# Mutating a minibinder against a Piloderma croceum USP domain-containing protein

The target is a USP domain-containing protein from Piloderma croceum.

Target sequence: MLFCPECLNQLQEVILYRRIPKMLMFSVVGQNISASKIIKLKTVNRSRKFYIKGIVYHGGFHFTSCIITTDGGVWFHDGQLGANCQYEKRLSDFSELELNTCNERQMSLVIYAQN

Starting binder: MTLKLPKDQFDLDEDFELEFALYINGVKTRVTLYYDAKKETLYVDLSNGQSSTYDAKKGKEFVIPFPN

Predicted complex (target, then binder):
């Protein structure tokens, strides 16, 4: 009696479609750490690049953030200053060390996504 | 100093490798994370030659302390 190859094939297709996340998130605890602009995830059959899209900074009992748009613009937000984001400069003009801190606040959470 | 990655963003039924760089005290250090799904173990390789192994059976996050 033979195995059912149809059922096995369907299970393999479901597994393949669910193996690569669309977004990755790192929590950072401590000082003097800066994450790269690009990370790479490899699985058995696939390799994908993820690009930095968001950074949350913390210090002085306050959080601020940067948002990186798909066109490469970096926008700063401080909720104490209001709801509007302020354009800072191009991501390409930041070194990765410059992304480590913002107004003396330390990187706390970093968000990456596929393009 | 510690990096934390939520486990629910990964498919833990399969091995995976994550490559990125960190700047540790101003020094660019390439990091390779290798997850062994059968052993539920995370292997960490640094470009400075250091390697570490962490049990990943418990908790909702991978927790990677930096070596000093």
């Amino acid at each position: 009696m033979l195995f059912c190859p149809e059922c096995l094939n369907q299970l393999q297709e479901v597994i393949l479609y669910r193996r690569i996340p669309k977004m990755l998130m790192f929590s950072v605890v401590g000082q003097n750490i800066s994450a790269s602009k690009i990370i790479k995830l490899k699985t058995v059959n696939r390799s994908r690049k993820f690009y930095i899209k968001g950074i949350v900074y913390h210090g002085g009992f306050h959080f601020t953030s940067c948002i990186i748009t798909t066109d490469g613009g970096v926008w700063f937000h401080d909720g104490q200053l209001g709801a509007n984001c302020q354009y800072e400069k191009r991501l390409s003009d930041f070194s990765e060390l410059e992304l480590n801190t913002c107004n003396e606040r330390q990187m706390s959470l970093v968000i990456y996504a596929q393009n | 100093m510690t990096l934390k990655l939520p486990k629910d963003q990964f498919d833990l039924d399969e091995d995976f490798e994550l490559e990125f760089a960190l700047y540790i005290n101003g020094v660019k250090t390439r990091v390779t994370l290798y997850y062994d799904a059968k052993k539920e173990t995370l292997y960490v390789d640094l470009s400075n030659g250091q390697s570490s192994t962490y049990d990943a059976k418990k908790g909702k996050e991978f927790v990677i302390p930096f070596p000093n």

All structures and effects on binding are computed, not measured.

## F16E

What happens when the binder's Phe16, in its second strand, becomes glutamate?

Result: Predicted affinity decreases sharply, and the starting design stays. Phe16 rests against the target's Leu41, whereas the mutant cannot be placed reliably. A charge probably suits this hydrophobic spot badly.

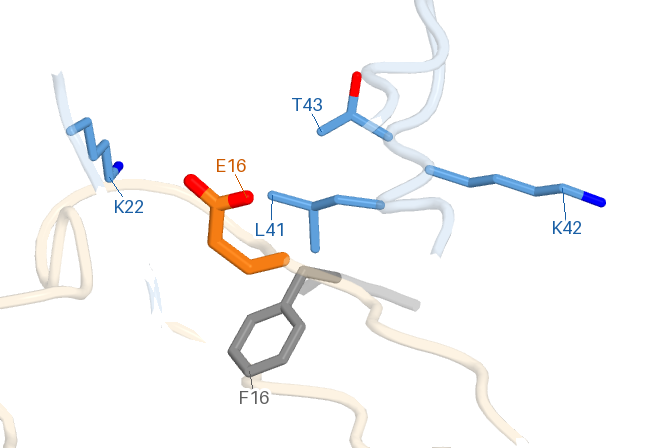
F16E, with the old side chain in gray, the new one in orange, and target residues Lys22, Leu41, Lys42 and Thr43 in blue. Only one of the repeated predictions is pictured each time, with dashes for its possible hydrogen bonds; the description keeps to bonds found in a majority of the models.

## L3I

Does isoleucine differ from leucine at position 3, in the binder's first strand?

Result: This design is a better predicted binder, and L3I is carried forward. Isoleucine keeps leucine's contact with the target's Phe26 and also reaches Ile33, although the binder's Phe20 loses touch with Phe26. Its beta-branched shape may also suit the strand.

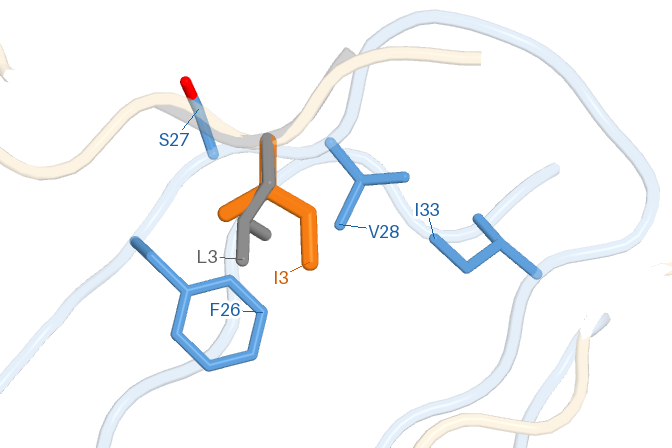
L3I beside target residues Phe26, Ser27, Val28 and Ile33.

## T2K

What does lysine do in place of the binder's neighboring Thr2?

Result: Predicted affinity increases, so T2K joins L3I in the best design so far. The backbone hydrogen bond to the target's Val29 remains, and lysine now lies against that valine, plausibly helping through its long hydrocarbon stem. The gain comes even though binder residues Ile3 and Leu22 lose contact with the target's Ile33.

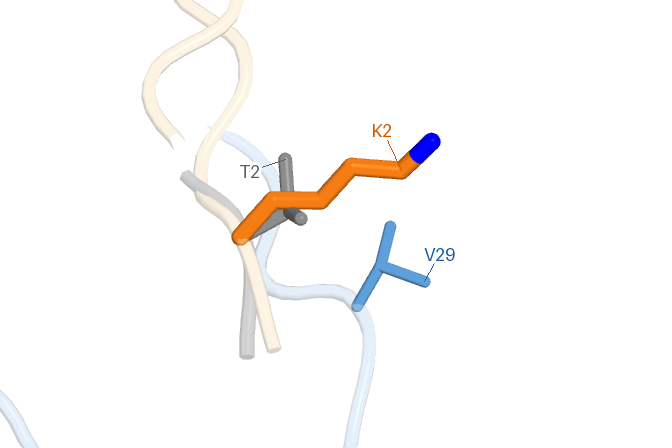
T2K beside the target's Val29.

## E17F

What if Glu17, in the binder's second strand, becomes phenylalanine?

Result: Predicted affinity hardly moves, and the mutation is dropped. The backbone hydrogen bond to the target's Lys42 survives, but the packing against that lysine goes, as do its salt bridges with binder residues Glu17 and Glu19. Backbone pairing seems to matter more here than charge.

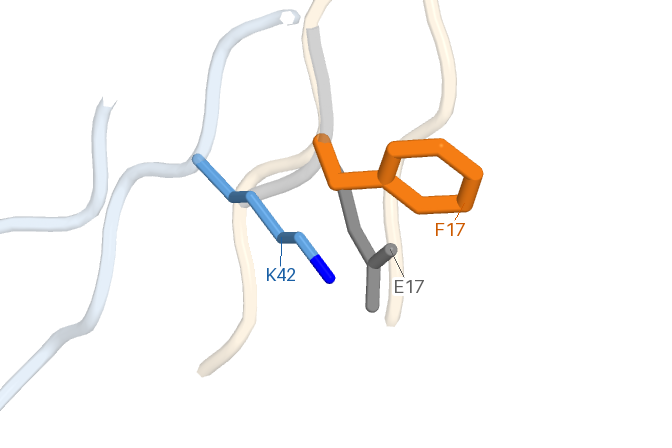
E17F beside the target's Lys42.

## F16D

How does aspartate fare in place of the binder's Phe16?

Result: The design is a far poorer predicted binder and is set aside. As with glutamate, no dependable binding arrangement emerges. A short, charged side chain presumably cannot cover the target's Leu41 as the ring does.

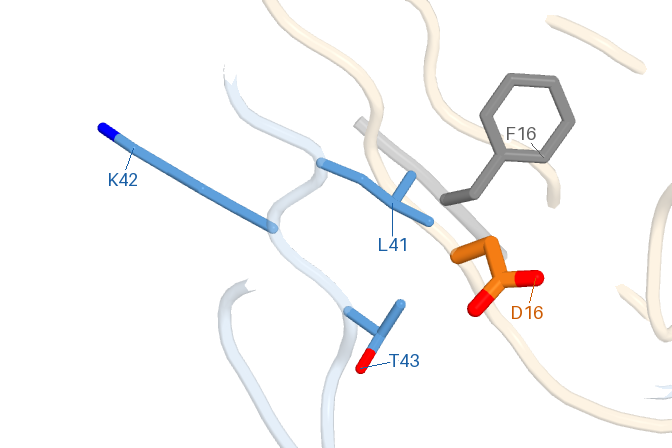
F16D with target residues Leu41, Lys42 and Thr43.

## Y23N

What follows when Tyr23, in the binder's second strand, becomes asparagine?

Result: The predicted effect is neutral, and tyrosine stays. Asparagine preserves the backbone hydrogen bond to the target's Ser34 but gives up the hydrogen bond to Glu96 and the packing against Glu96 and Leu97. Those contacts with the target's helix appear dispensable.

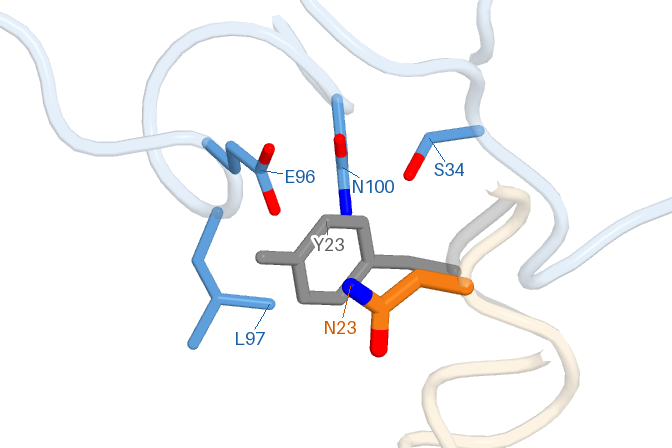
Y23N with target residues Ser34, Glu96, Leu97 and Asn100.

## N25D

Does it matter if the binder's loop residue Asn25 becomes aspartate?

Result: Predicted binding is about the same, so asparagine remains. Both pair with the backbone of the target's Asn32, and aspartate adds a further hydrogen bond to it. Competition from water may leave that bond worth little.

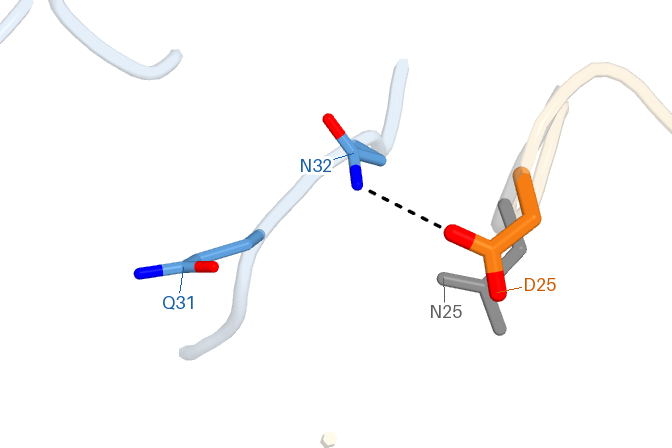
N25D near target residues Gln31 and Asn32.

## Q9S

What is the effect of serine at the binder's loop residue Gln9?

Result: Q9S is predicted to weaken binding greatly and is discarded. Glutamine lies against the target's Leu24 and hydrogen-bonds to the backbone of Met25, while serine only grazes that stretch. Serine is probably too short, and hydrophobic contacts gained elsewhere do not compensate.

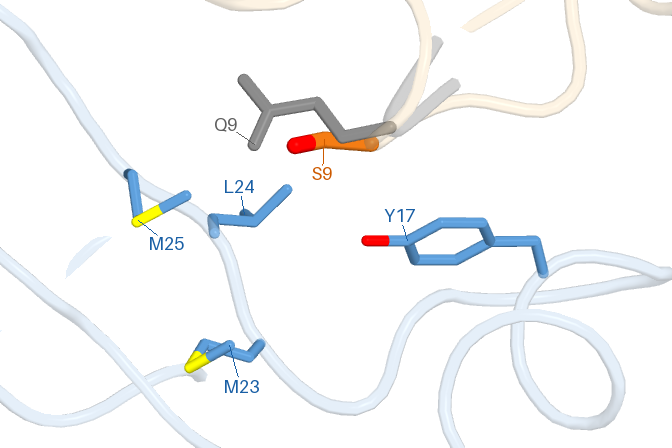
Q9S with target residues Tyr17, Met23, Leu24 and Met25.

## F20H

How does histidine compare with Phe20 in the binder's second strand?

Result: Predicted affinity is level with the best design so far, which stands. Phenylalanine touches the target's Ile39, and histidine reaches Phe26 as well. Its more polar ring may gain little from these hydrophobic neighbors.

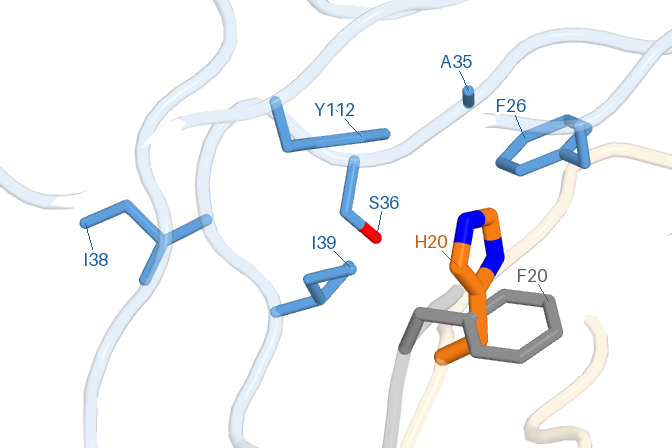
F20H among target residues including Phe26, Ala35 and Ile39.

## K4R

What changes when Lys4, in the binder's first strand, becomes arginine?

Result: The predicted effect is negligible, and lysine is retained. Either residue hydrogen-bonds to the target's Ser27 from backbone to backbone, and arginine adds nothing new.

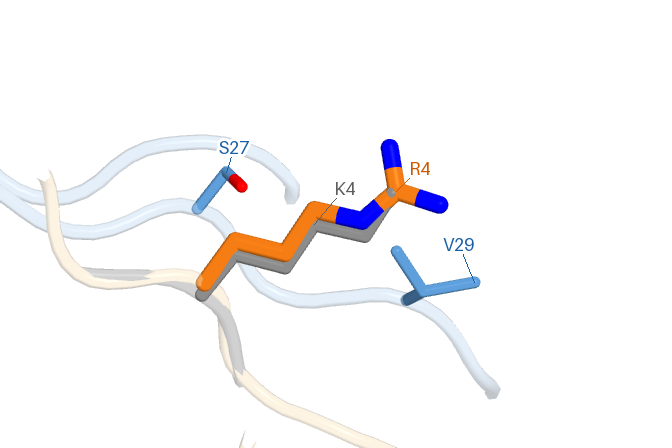
K4R beside target residues Ser27 and Val29.

## L5R

What about arginine in place of the binder's Leu5, next along the strand?

Result: The predicted effect is strongly negative, so leucine stays. Leu5 sits against the target's Phe26, but with arginine the binder has no trustworthy placement. The likely cause is a charge forced onto a hydrophobic patch.

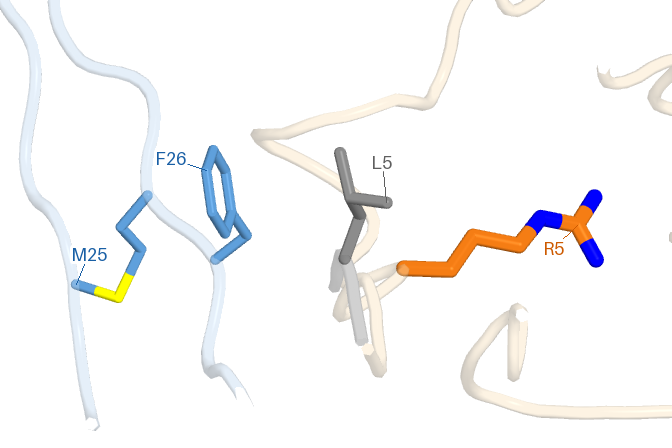
L5R laid onto the earlier design's pose, with target residues Met25 and Phe26.

## D15S

What does serine do at the binder's loop residue Asp15?

Result: Predicted affinity is essentially unchanged, and D15S is not kept. Both residues only skim the target's Thr43 and Val44, so there is probably little to gain or lose.

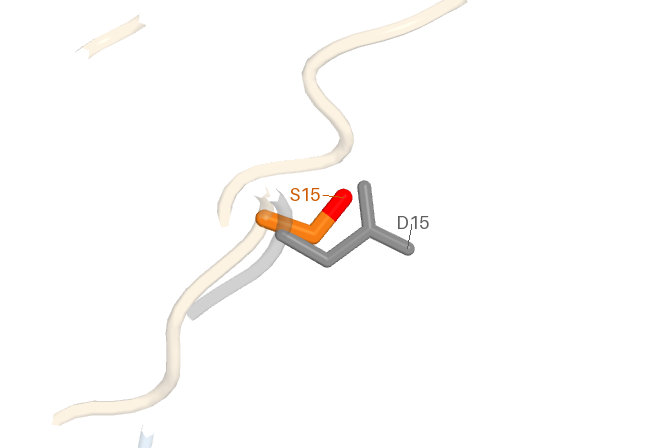
D15S, with no target residue close enough to draw.

## F16E with L3I and T2K in place

How does glutamate at binder position 16 behave in the best design so far?

Result: Predicted affinity again decreases steeply, and Phe16 is retained. Without the ring that meets the target's Leu41, the binder's position is uncertain. The mutations in the first strand do not offset the loss.

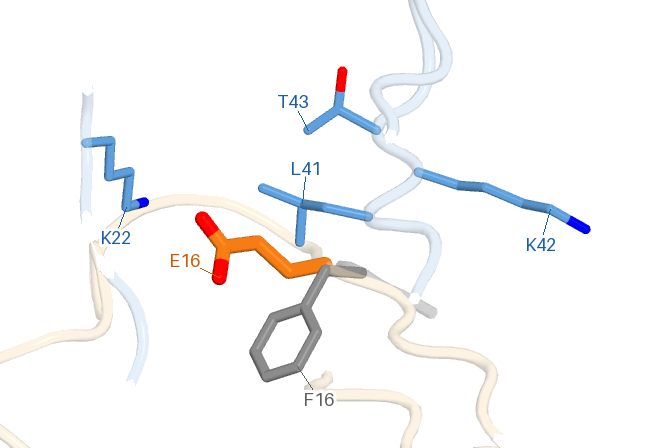
F16E with target residues Lys22, Leu41, Lys42 and Thr43.

## E14Y

What if the binder's loop residue Glu14 becomes tyrosine?

Result: The design is a comparable predicted binder and is not adopted. Glutamate merely brushes the target's Leu16 and Thr43, while tyrosine leans against its Arg19 and hydrogen-bonds to it. The contacts do not explain the lack of benefit.

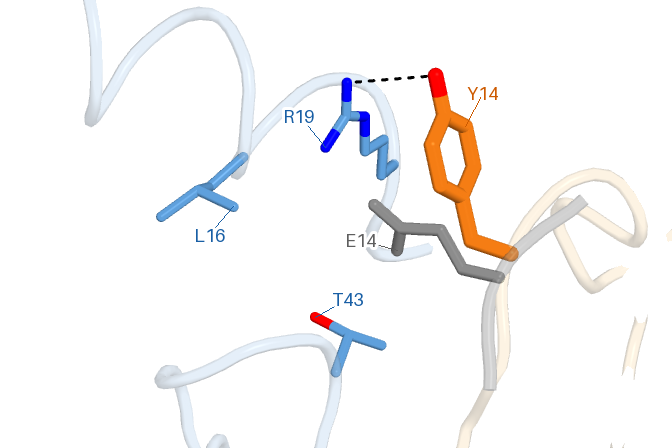
E14Y with target residues Leu16, Arg19 and Thr43.

## K4Q

How does glutamine compare with the binder's Lys4?

Result: Predicted affinity holds steady, and lysine stays. Glutamine keeps the backbone pairing with the target's Ser27 and adds a hydrogen bond to that serine. Lysine, arginine and glutamine perform alike, suggesting that the backbone does the work.

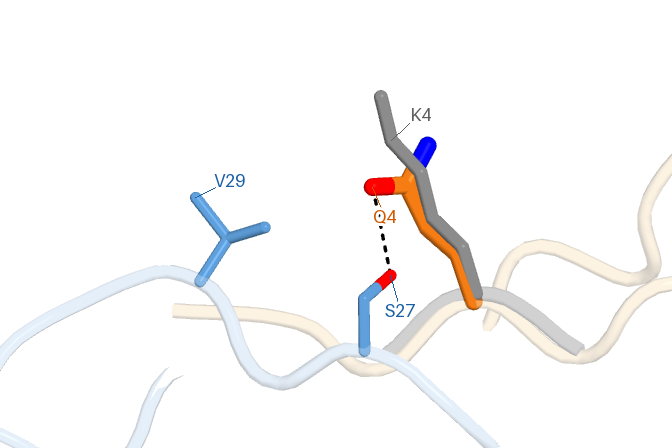
K4Q beside target residues Ser27 and Val29.

## D15N

What happens with asparagine at the binder's Asp15?

Result: The predicted effect is neutral, leaving aspartate in place. Contact with the target's Thr43 and Val44 remains marginal. As with serine, removing the charge seems unimportant.

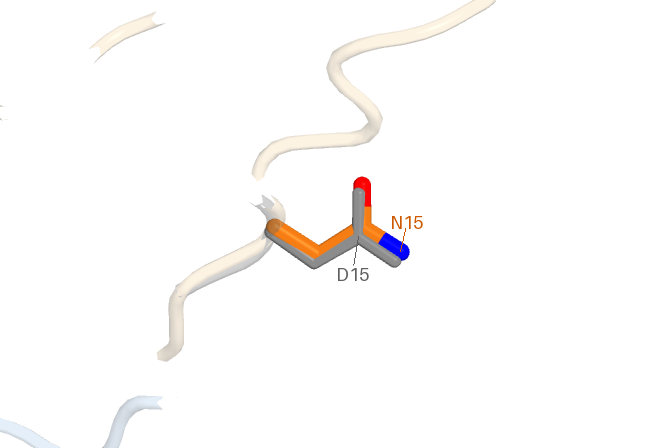
D15N, with no target residue near enough to show.

## F20M

What does methionine do in place of the binder's Phe20?

Result: F20M is predicted to strengthen binding and is kept. Methionine retains the contact with the target's Ile39 and adds Phe26, while the binder's Glu19 loses its salt bridge to the target's Lys42. Histidine makes these same changes without benefit, so the advantage may lie in methionine's flexible, nonpolar chain.

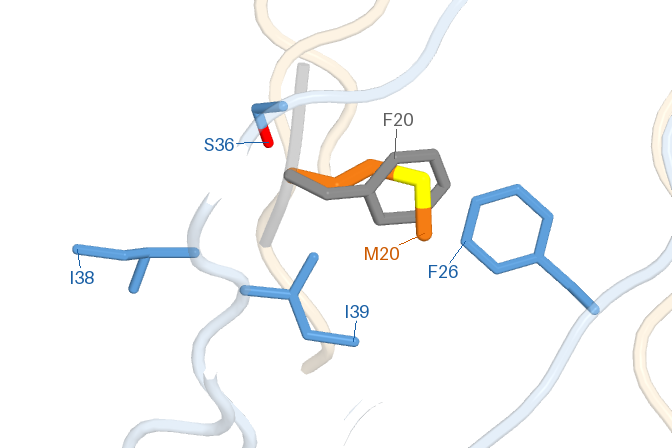
F20M with target residues Phe26, Ser36, Ile38 and Ile39.

## T2K+L3I+F20M

The best design overall carries T2K+L3I+F20M. It is a far better predicted binder than the start, and its interface is modelled with confidence.

Final binder: MKIKLPKDQFDLDEDFELEMALYINGVKTRVTLYYDAKKETLYVDLSNGQSSTYDAKKGKEFVIPFPN

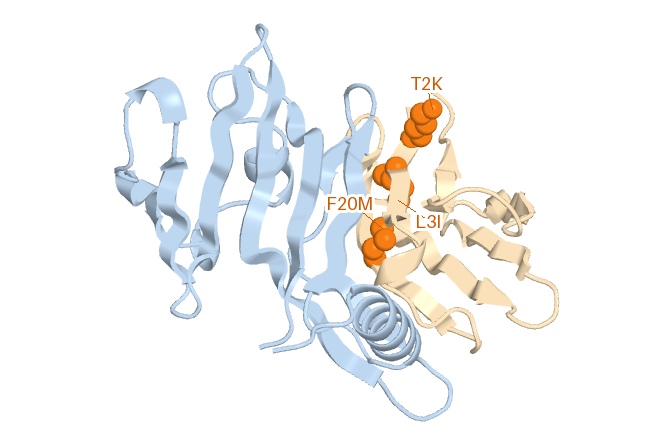
The final complex, with the target in pale blue, the binder in pale orange, and side chains that differ from the start as orange spheres.

## What does this target want from a binder?

The predictions favor backbone pairing along the target's strands. Binder positions 2 and 4 pair with the target's Val29 and Ser27, and positions 17, 19, 21, 23 and 25 follow it from Lys42 back to Asn32.

They also favor nonpolar side chains over the target's Phe26, Ile39 and Leu41: isoleucine at binder position 3, leucine at 5, phenylalanine at 16 and methionine at 20. Long side chains suit position 2, where lysine meets the target's Val29, and position 9, where glutamine reaches the target's Met25 backbone.

The changes to avoid are an acid at 16, arginine at 5 and shortening Gln9 to serine. The mutations tried at binder positions 4, 14, 15, 17, 23 and 25 leave predicted affinity about the same, even when they add a hydrogen bond.